The surface this nanobody covers is almost entirely helical, formed mainly by stretches near the two ends of the target, a bacterial four helix bundle protein. Acidic and basic side chains lie there beside a nonpolar patch of isoleucine and alanine.

Target sequence: MYDLEQRTLEFTKKINRYVSSLPKNISNMENGKQLIRSGGSVGANYREANDNLGKNDFLMRIKISRKEAKETIFWLELTEPLQENIPIKQNLLQEAEELMKIFSAILKNSK

Starting nanobody: QLQLVESGGGLVQPGGSLRLSCEASGFSFRNYDIYWYRQAPGKQRELVAFILTNGAIYYADSVKGRFTISRDNAKNTVYLQMNSLRPEDTAIYYCAKSASGSSTGLYYWGKGTPVTVSS

Predicted starting complex, target first:
């Protein structure tokens, strides 16, 4: 298993637990659904990149993973956690930004 | 038992250089992405540089052109060469293996090596 596959899996797991901890109002429920989708797509597309059908497919999948990490930041920002879980939100935001940097480095190294 | 040990920190004057080392035991660096973070007192840890298993390298804008990361898989060691050091580089420097379980994306941390840049 690639190290980054495990890192993105743990990111997704933490997002799922974070969403489960959100106060249940209409905005958190709707934004939380989008957050789970985008967060899971980061790792899913990276795993697809590792099983690619060629270099162009690999690069496309990495770009999608980076785009989904950026989208995950947007949905994270829209969620309103309990006060005690604000540090969890901040850590997830930082992880999503670091994942974008990793995917960018992969794209740069592949060109 | 998996461990990361940083070394090479110390007190240095502005403009000086230090070479940090990160040595792994209990696992092989060959199969893992390695990250350097730093944390100044009262501040959040920040990503400084990384080197991925496929050779991809990243530097934060604040250190680009001054720091160089490299990997020696035979010695299970990653290096961070820090040149033209500035007072704002003062921090505890940590190397980390990117693995599962950490909220910051870090799973195994070294104890850190302190770097002080001061006249």
């Amino acid at each position: 298993m690639y190290d980054l596959e495990q890192r993105t899996l743990e990111f997704t797991k933490k997002i799922n637990r974070y969403v489960s901890s959100l106060p249940k109002n209409i905005s958190n429920m709707e934004n939380g659904k989008q957050l789970i989708r985008s967060g899971g797509s980061v790792g899913a597309n990276y795993r697809e990149a590792n099983d690619n059908l060629g270099k162009n497919d690999f690069l496309m999948r990495i770009k999608i993973s980076r785009k989904e990490a950026k989208e995950t930041i947007f949905w994270l920002e829209l969620t309103e956690p309990l006060q005690e879980n604000i540090p969890i939100k901040q850590n997830l935001l930082q992880e999503a930004e670091e994942l974008m940097k990793i995917f960018s480095a992969i794209l740069k190294n592949s060109k | 038992q998996l461990q990361l040990v940083e070394s090479g920190g110390g007190l240095v004057q502005p403009g000086g250089s230090l070479r940090l080392s990160c040595e792994a035991s209990g696992f092989s660096f060959r199969n893992y992405d390695i990250y350097w973070y730093r944390q100044a007192p009262g501040k959040q840890r920040e990503l400084v540089a990384f080197i991925l298993t496929n050779g991809a390298i990243y530097y934060a804008d604040s250190v680009k052109g001054r720091f160089t990361i490299s990997r020696d898989n035979a010695k299970n060691t990653v290096y961070l060469q820090m040149n033209s050091l500035r007072p704002e580089d003062t921090a505890i420097y940590y190397c980390a293996k990117s693995a599962s379980g950490s909220s910051t994306g870090l799973y195994y941390w070294g104890k850190g090596t302190p770097v002080t840049v001061s006249s």

Residues are numbered sequentially along each chain, not by an antibody scheme. All structures and binding effects described here are computed predictions, and experiments might show something different.

At the start, the binder's Y35, F50, L52 and A56 cover the patch formed by target I102, A105 and I106. Its CDR1 loop meets target D3 and R7, while its framework reaches target Q94 and E98. Each design is compared with the baseline, the best design up to that point.

The mutation D33→N, in CDR1, increases predicted affinity. The aspartate makes a backbone hydrogen bond with target D3, but also brings two negative charges close together. Asparagine has nearly the same shape and still hydrogen-bonds to D3, so the gain probably comes from relieving repulsion. This design becomes the baseline.

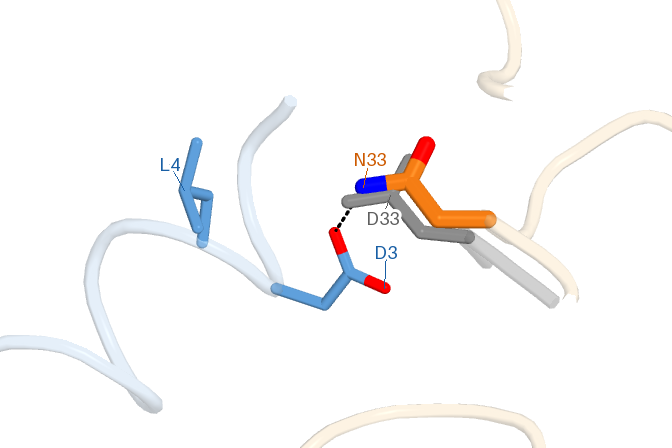
D33→N near target D3 and L4, with the old side chain gray, the new one orange and target residues blue. In every panel, a dashed line is a polar contact in that particular model; the discussion ignores those that don't recur across predictions.

With S100→H in CDR3, the design ranks about the same. Serine only grazes target Q6, and histidine finds no lasting contact, so little is lost or gained. The baseline keeps serine.

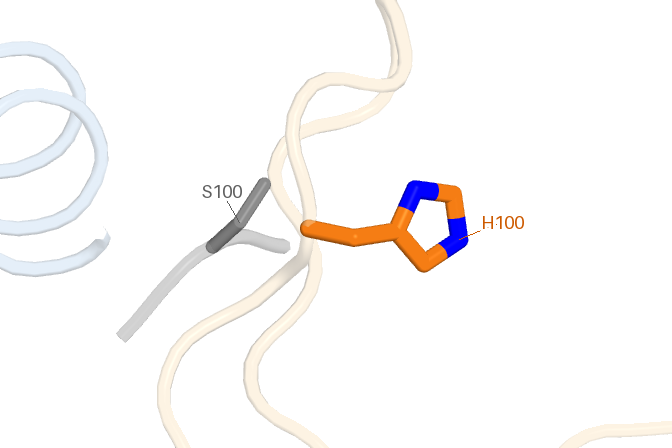
S100→H, with the old binder laid onto the new pose and no target residue near enough to draw.

In CDR2, A56→N leaves predicted affinity essentially unchanged. Alanine rests against target A105 and N109, whereas asparagine hydrogen-bonds to the backbone of target A105 and K108. The polar bonds may simply offset the lost packing and the cost of stripping water from an amide. Alanine stays.

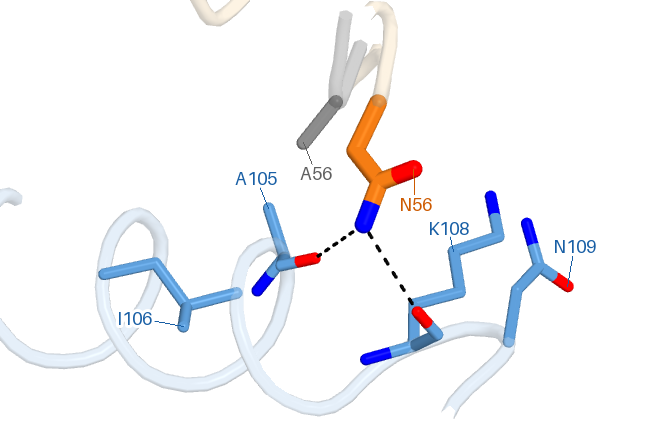
A56→N beside target A105, I106, K108 and N109.

At the same position, A56→Q is predicted to destabilize the complex greatly. Glutamine lies against target N109 and bonds to its backbone, but the packing with A105 disappears, as does a hydrogen bond from binder Y58 to target K101. One methylene longer than asparagine, it may fit only by displacing neighboring contacts.

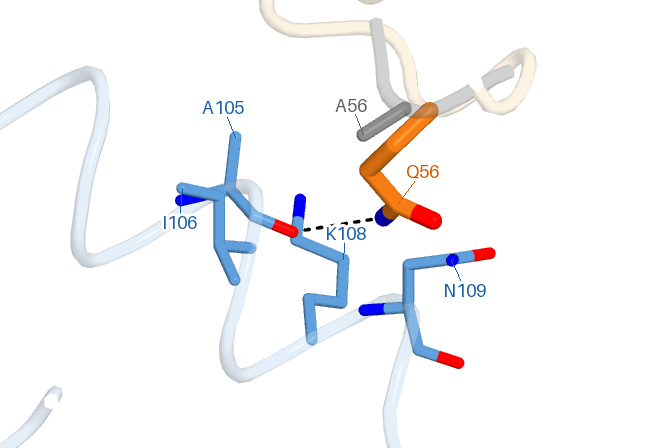
A56→Q with target A105, I106, K108 and N109.

The CDR2 mutation L52→W ranks far worse. Leucine meets target I106 in a match of two aliphatic side chains. The tryptophan design has no reliably modelled pose, so its contacts are unknown, though the large indole may well be too bulky here.

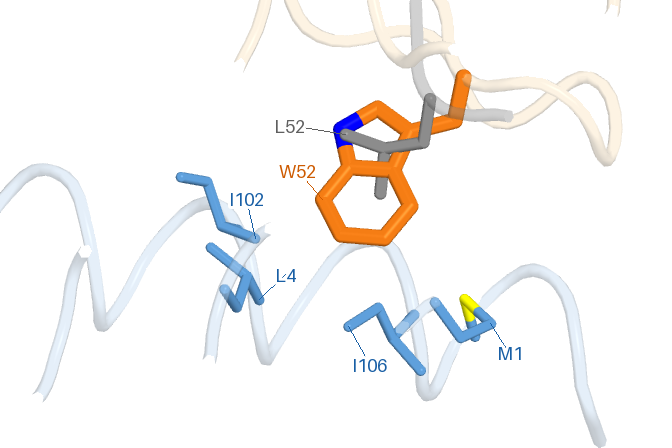
L52→W among target M1, L4, I102 and I106.

When CDR3 takes S98→K, predicted affinity decreases sharply. Serine sits against target D3. Lysine extends to form a salt bridge with target E98, but in doing so lies along the positively charged target R7. Repulsion, perhaps with crowding, appears to outweigh the new ion pair.

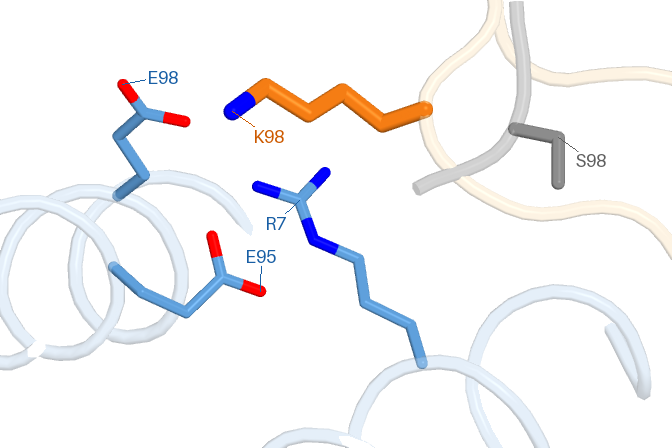
S98→K near target R7, E95 and E98, with the old binder laid onto the new pose.

A design combining Y35→K in CDR1 with S102→F in CDR3 ranks far worse. In the baseline, the tyrosine contacts target I102, while the serine has no consistent partner. Replacing a ring with a charge beside isoleucine is a plausible cause, but the new pose is uncertain and the two effects cannot be separated.

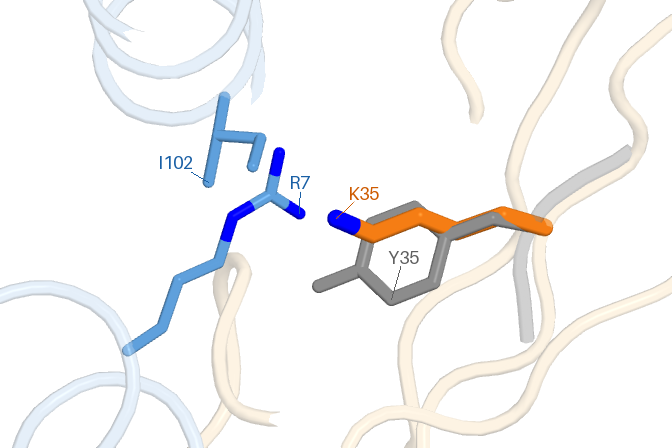
Y35→K near target R7 and I102, with the variant laid onto the earlier design's pose.

Back in CDR2, L52→Y is predicted to destabilize the complex severely. No dependable pose shows what replaces leucine's contact with target I106. Together with the tryptophan result, this suggests that the site suits a compact, branched side chain better than a broad aromatic ring.

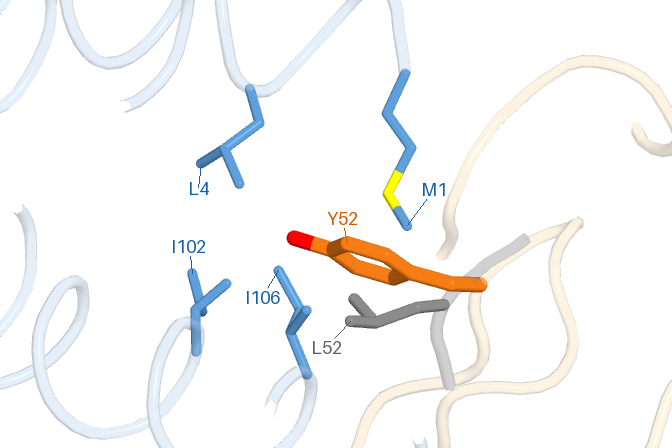
L52→Y among target M1, L4, I102 and I106.

The single CDR1 mutation Y35→L brings a large decrease in predicted affinity. Leucine could in principle replace tyrosine's nonpolar contact with target I102, yet the binder can no longer be placed with confidence. Hydrophobicity alone seems insufficient. The ring's reach may matter, as may the hydroxyl, since this tyrosine hydrogen-bonds to target R7 in the starting design.

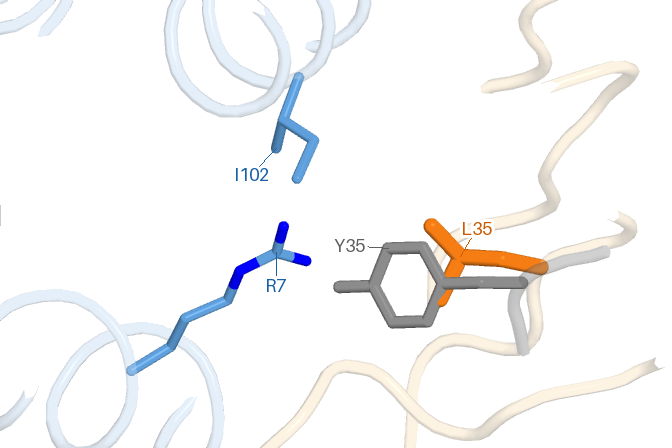
Y35→L beside target R7 and I102.

With Y58→N in CDR2, the design ranks worse. Tyrosine both lies against target K101 and hydrogen-bonds to it, a good match for lysine's hydrocarbon stem and polar tip. The shorter asparagine only brushes target K101 and A105, which probably accounts for the decline.

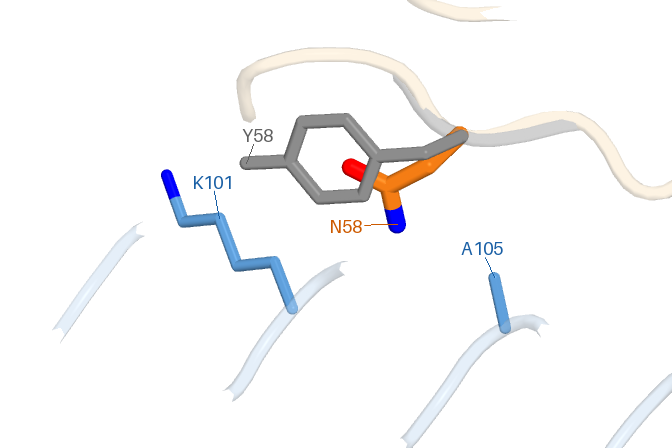
Y58→N beside target K101 and A105.

The CDR3 mutation T104→Y has little effect on the predicted stability of the complex. Threonine makes only glancing contact with target K14, and tyrosine settles on no target residue. The position appears peripheral, and the mutation is not kept.

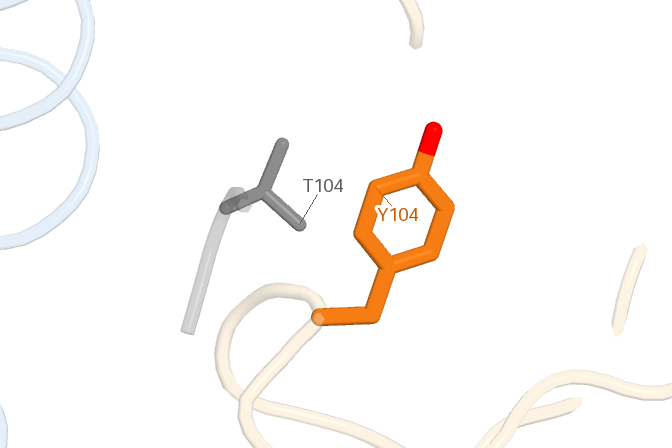
T104→Y, with the old binder laid onto the new pose and no target residue within drawing range.

In CDR1, N33→H decreases predicted affinity. Asparagine's hydrogen bond to target D3 gives way to packing between histidine and target L4, and binder Y35 gains a hydrogen bond to target R7. These additions apparently do not make up for losing a small, neutral partner for D3.

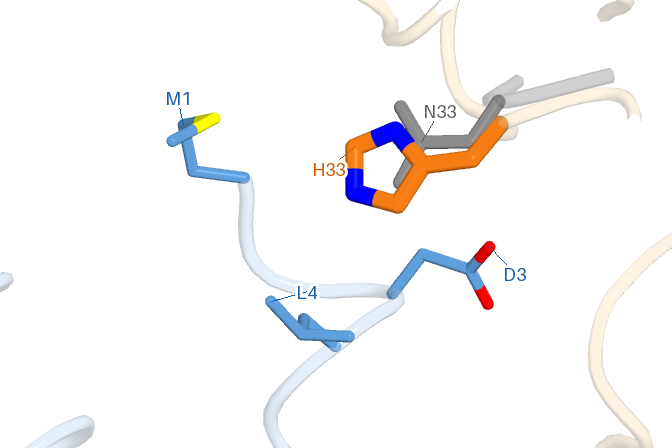
N33→H near target M1, D3 and L4.

The design with A56→Y in CDR2 ranks far worse than the baseline. Alanine fits against target A105 and N109, whereas the tyrosine design has no trustworthy pose. With asparagine tolerated and glutamine strongly disfavored, a limit on size is the likeliest reading.

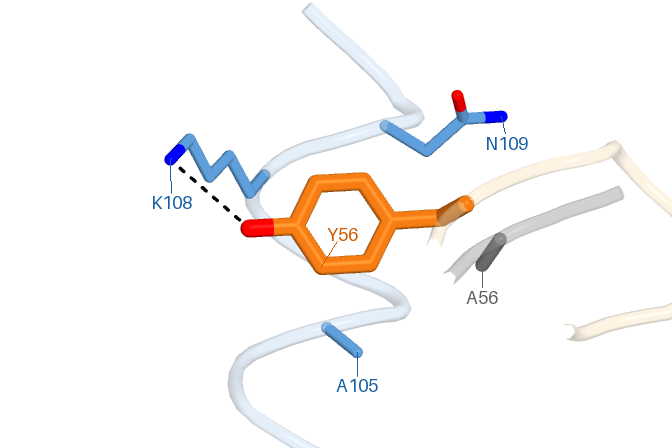
A56→Y beside target A105, K108 and N109.

In CDR1, Y32→S is predicted to stabilize the complex. In the baseline the tyrosine scarcely reaches target D3, and the same is true of serine, so the contacts do not explain the gain. S32 joins N33 in the baseline.

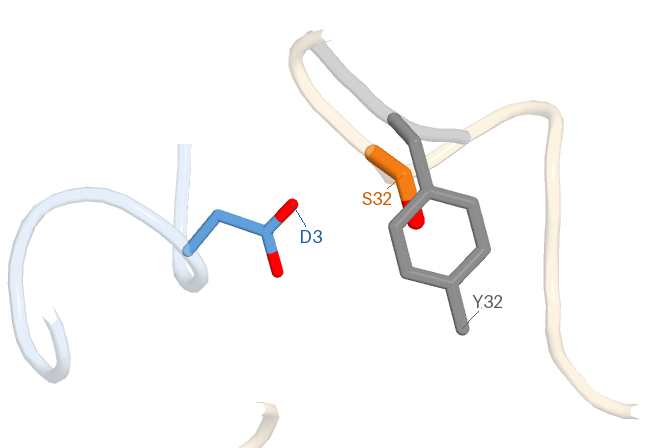
Y32→S near target D3.

Pairing T53→W in CDR2 with Y107→W in CDR3 increases predicted affinity. Threonine hardly meets target M1, while W53 lies against both M1 and I106, plausibly extending the nonpolar interface. W107 keeps tyrosine's packing with target R7 but loses its hydrogen bond. Meanwhile, binder Y35 gains a hydrogen bond to R7, and binder L52 gains contact with target I102. Neither mutation can be credited alone, and both enter the baseline.

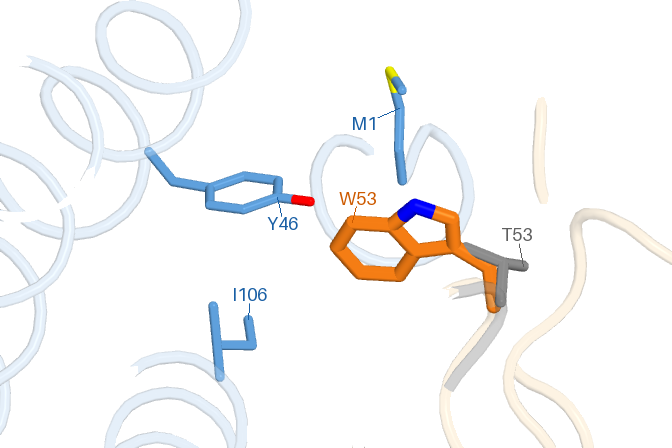
T53→W among target M1, Y46 and I106.

The CDR2 mutation Y58→D ranks about level with this baseline. A salt bridge to target K101 replaces tyrosine's packing and hydrogen bond. Elsewhere, binder Y37 gains a hydrogen bond to target R7, and binder Q44 bonds to target N91 and rests against Q94, while binder S98 loses contact with R7. The exchange seems even, and tyrosine stays.

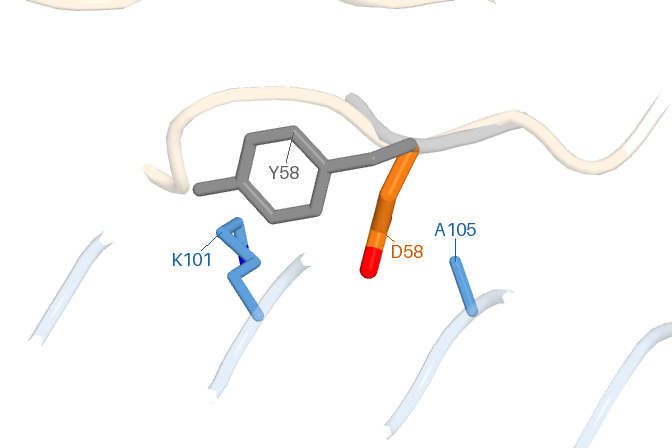
Y58→D beside target K101 and A105.

The best design overall carries Y32→S, D33→N, T53→W and Y107→W. It ranks far better than the starting nanobody, and its interface is predicted with confidence.

Final nanobody: QLQLVESGGGLVQPGGSLRLSCEASGFSFRNSNIYWYRQAPGKQRELVAFILWNGAIYYADSVKGRFTISRDNAKNTVYLQMNSLRPEDTAIYYCAKSASGSSTGLWYWGKGTPVTVSS

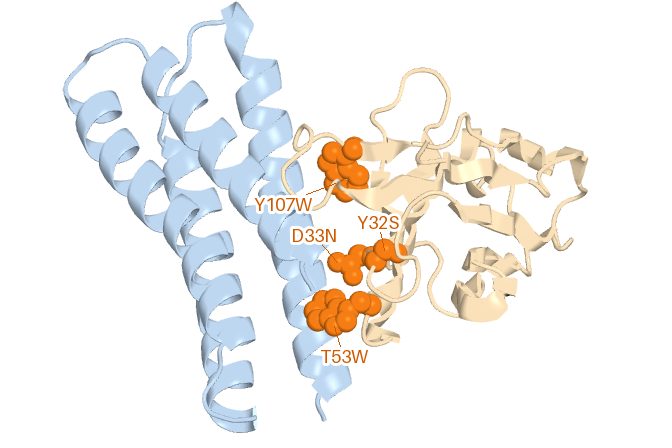
The whole final complex, with the target pale blue, the binder pale orange and the side chains that differ from the start as orange spheres.

The predictions favor a binder that fits closely over target I102, A105 and I106, using tyrosine at 35, the unvaried F50, leucine at 52 and a small residue at 56. Tryptophans at binder positions 53 and 107 are favored as a pair, one covering target M1 and I106 and the other R7. Among the charged residues, target D3 is best met by neutral asparagine at 33, with binder K97 and S100 also engaging it in the final design. Target K101 accepts either tyrosine or a complementary aspartate at 58. The binder's framework residues Y37, Q44, R45 and L47 hold target Q94 and E98, though their contribution is untested, and serine is preferred to tyrosine at 32 for no evident structural reason. On the binder, the predictions argue against aspartate or histidine at 33, leucine at 35, large aromatics at 52, long or bulky side chains at 56, asparagine at 58, and a lysine at 98 that brings positive charge alongside target R7.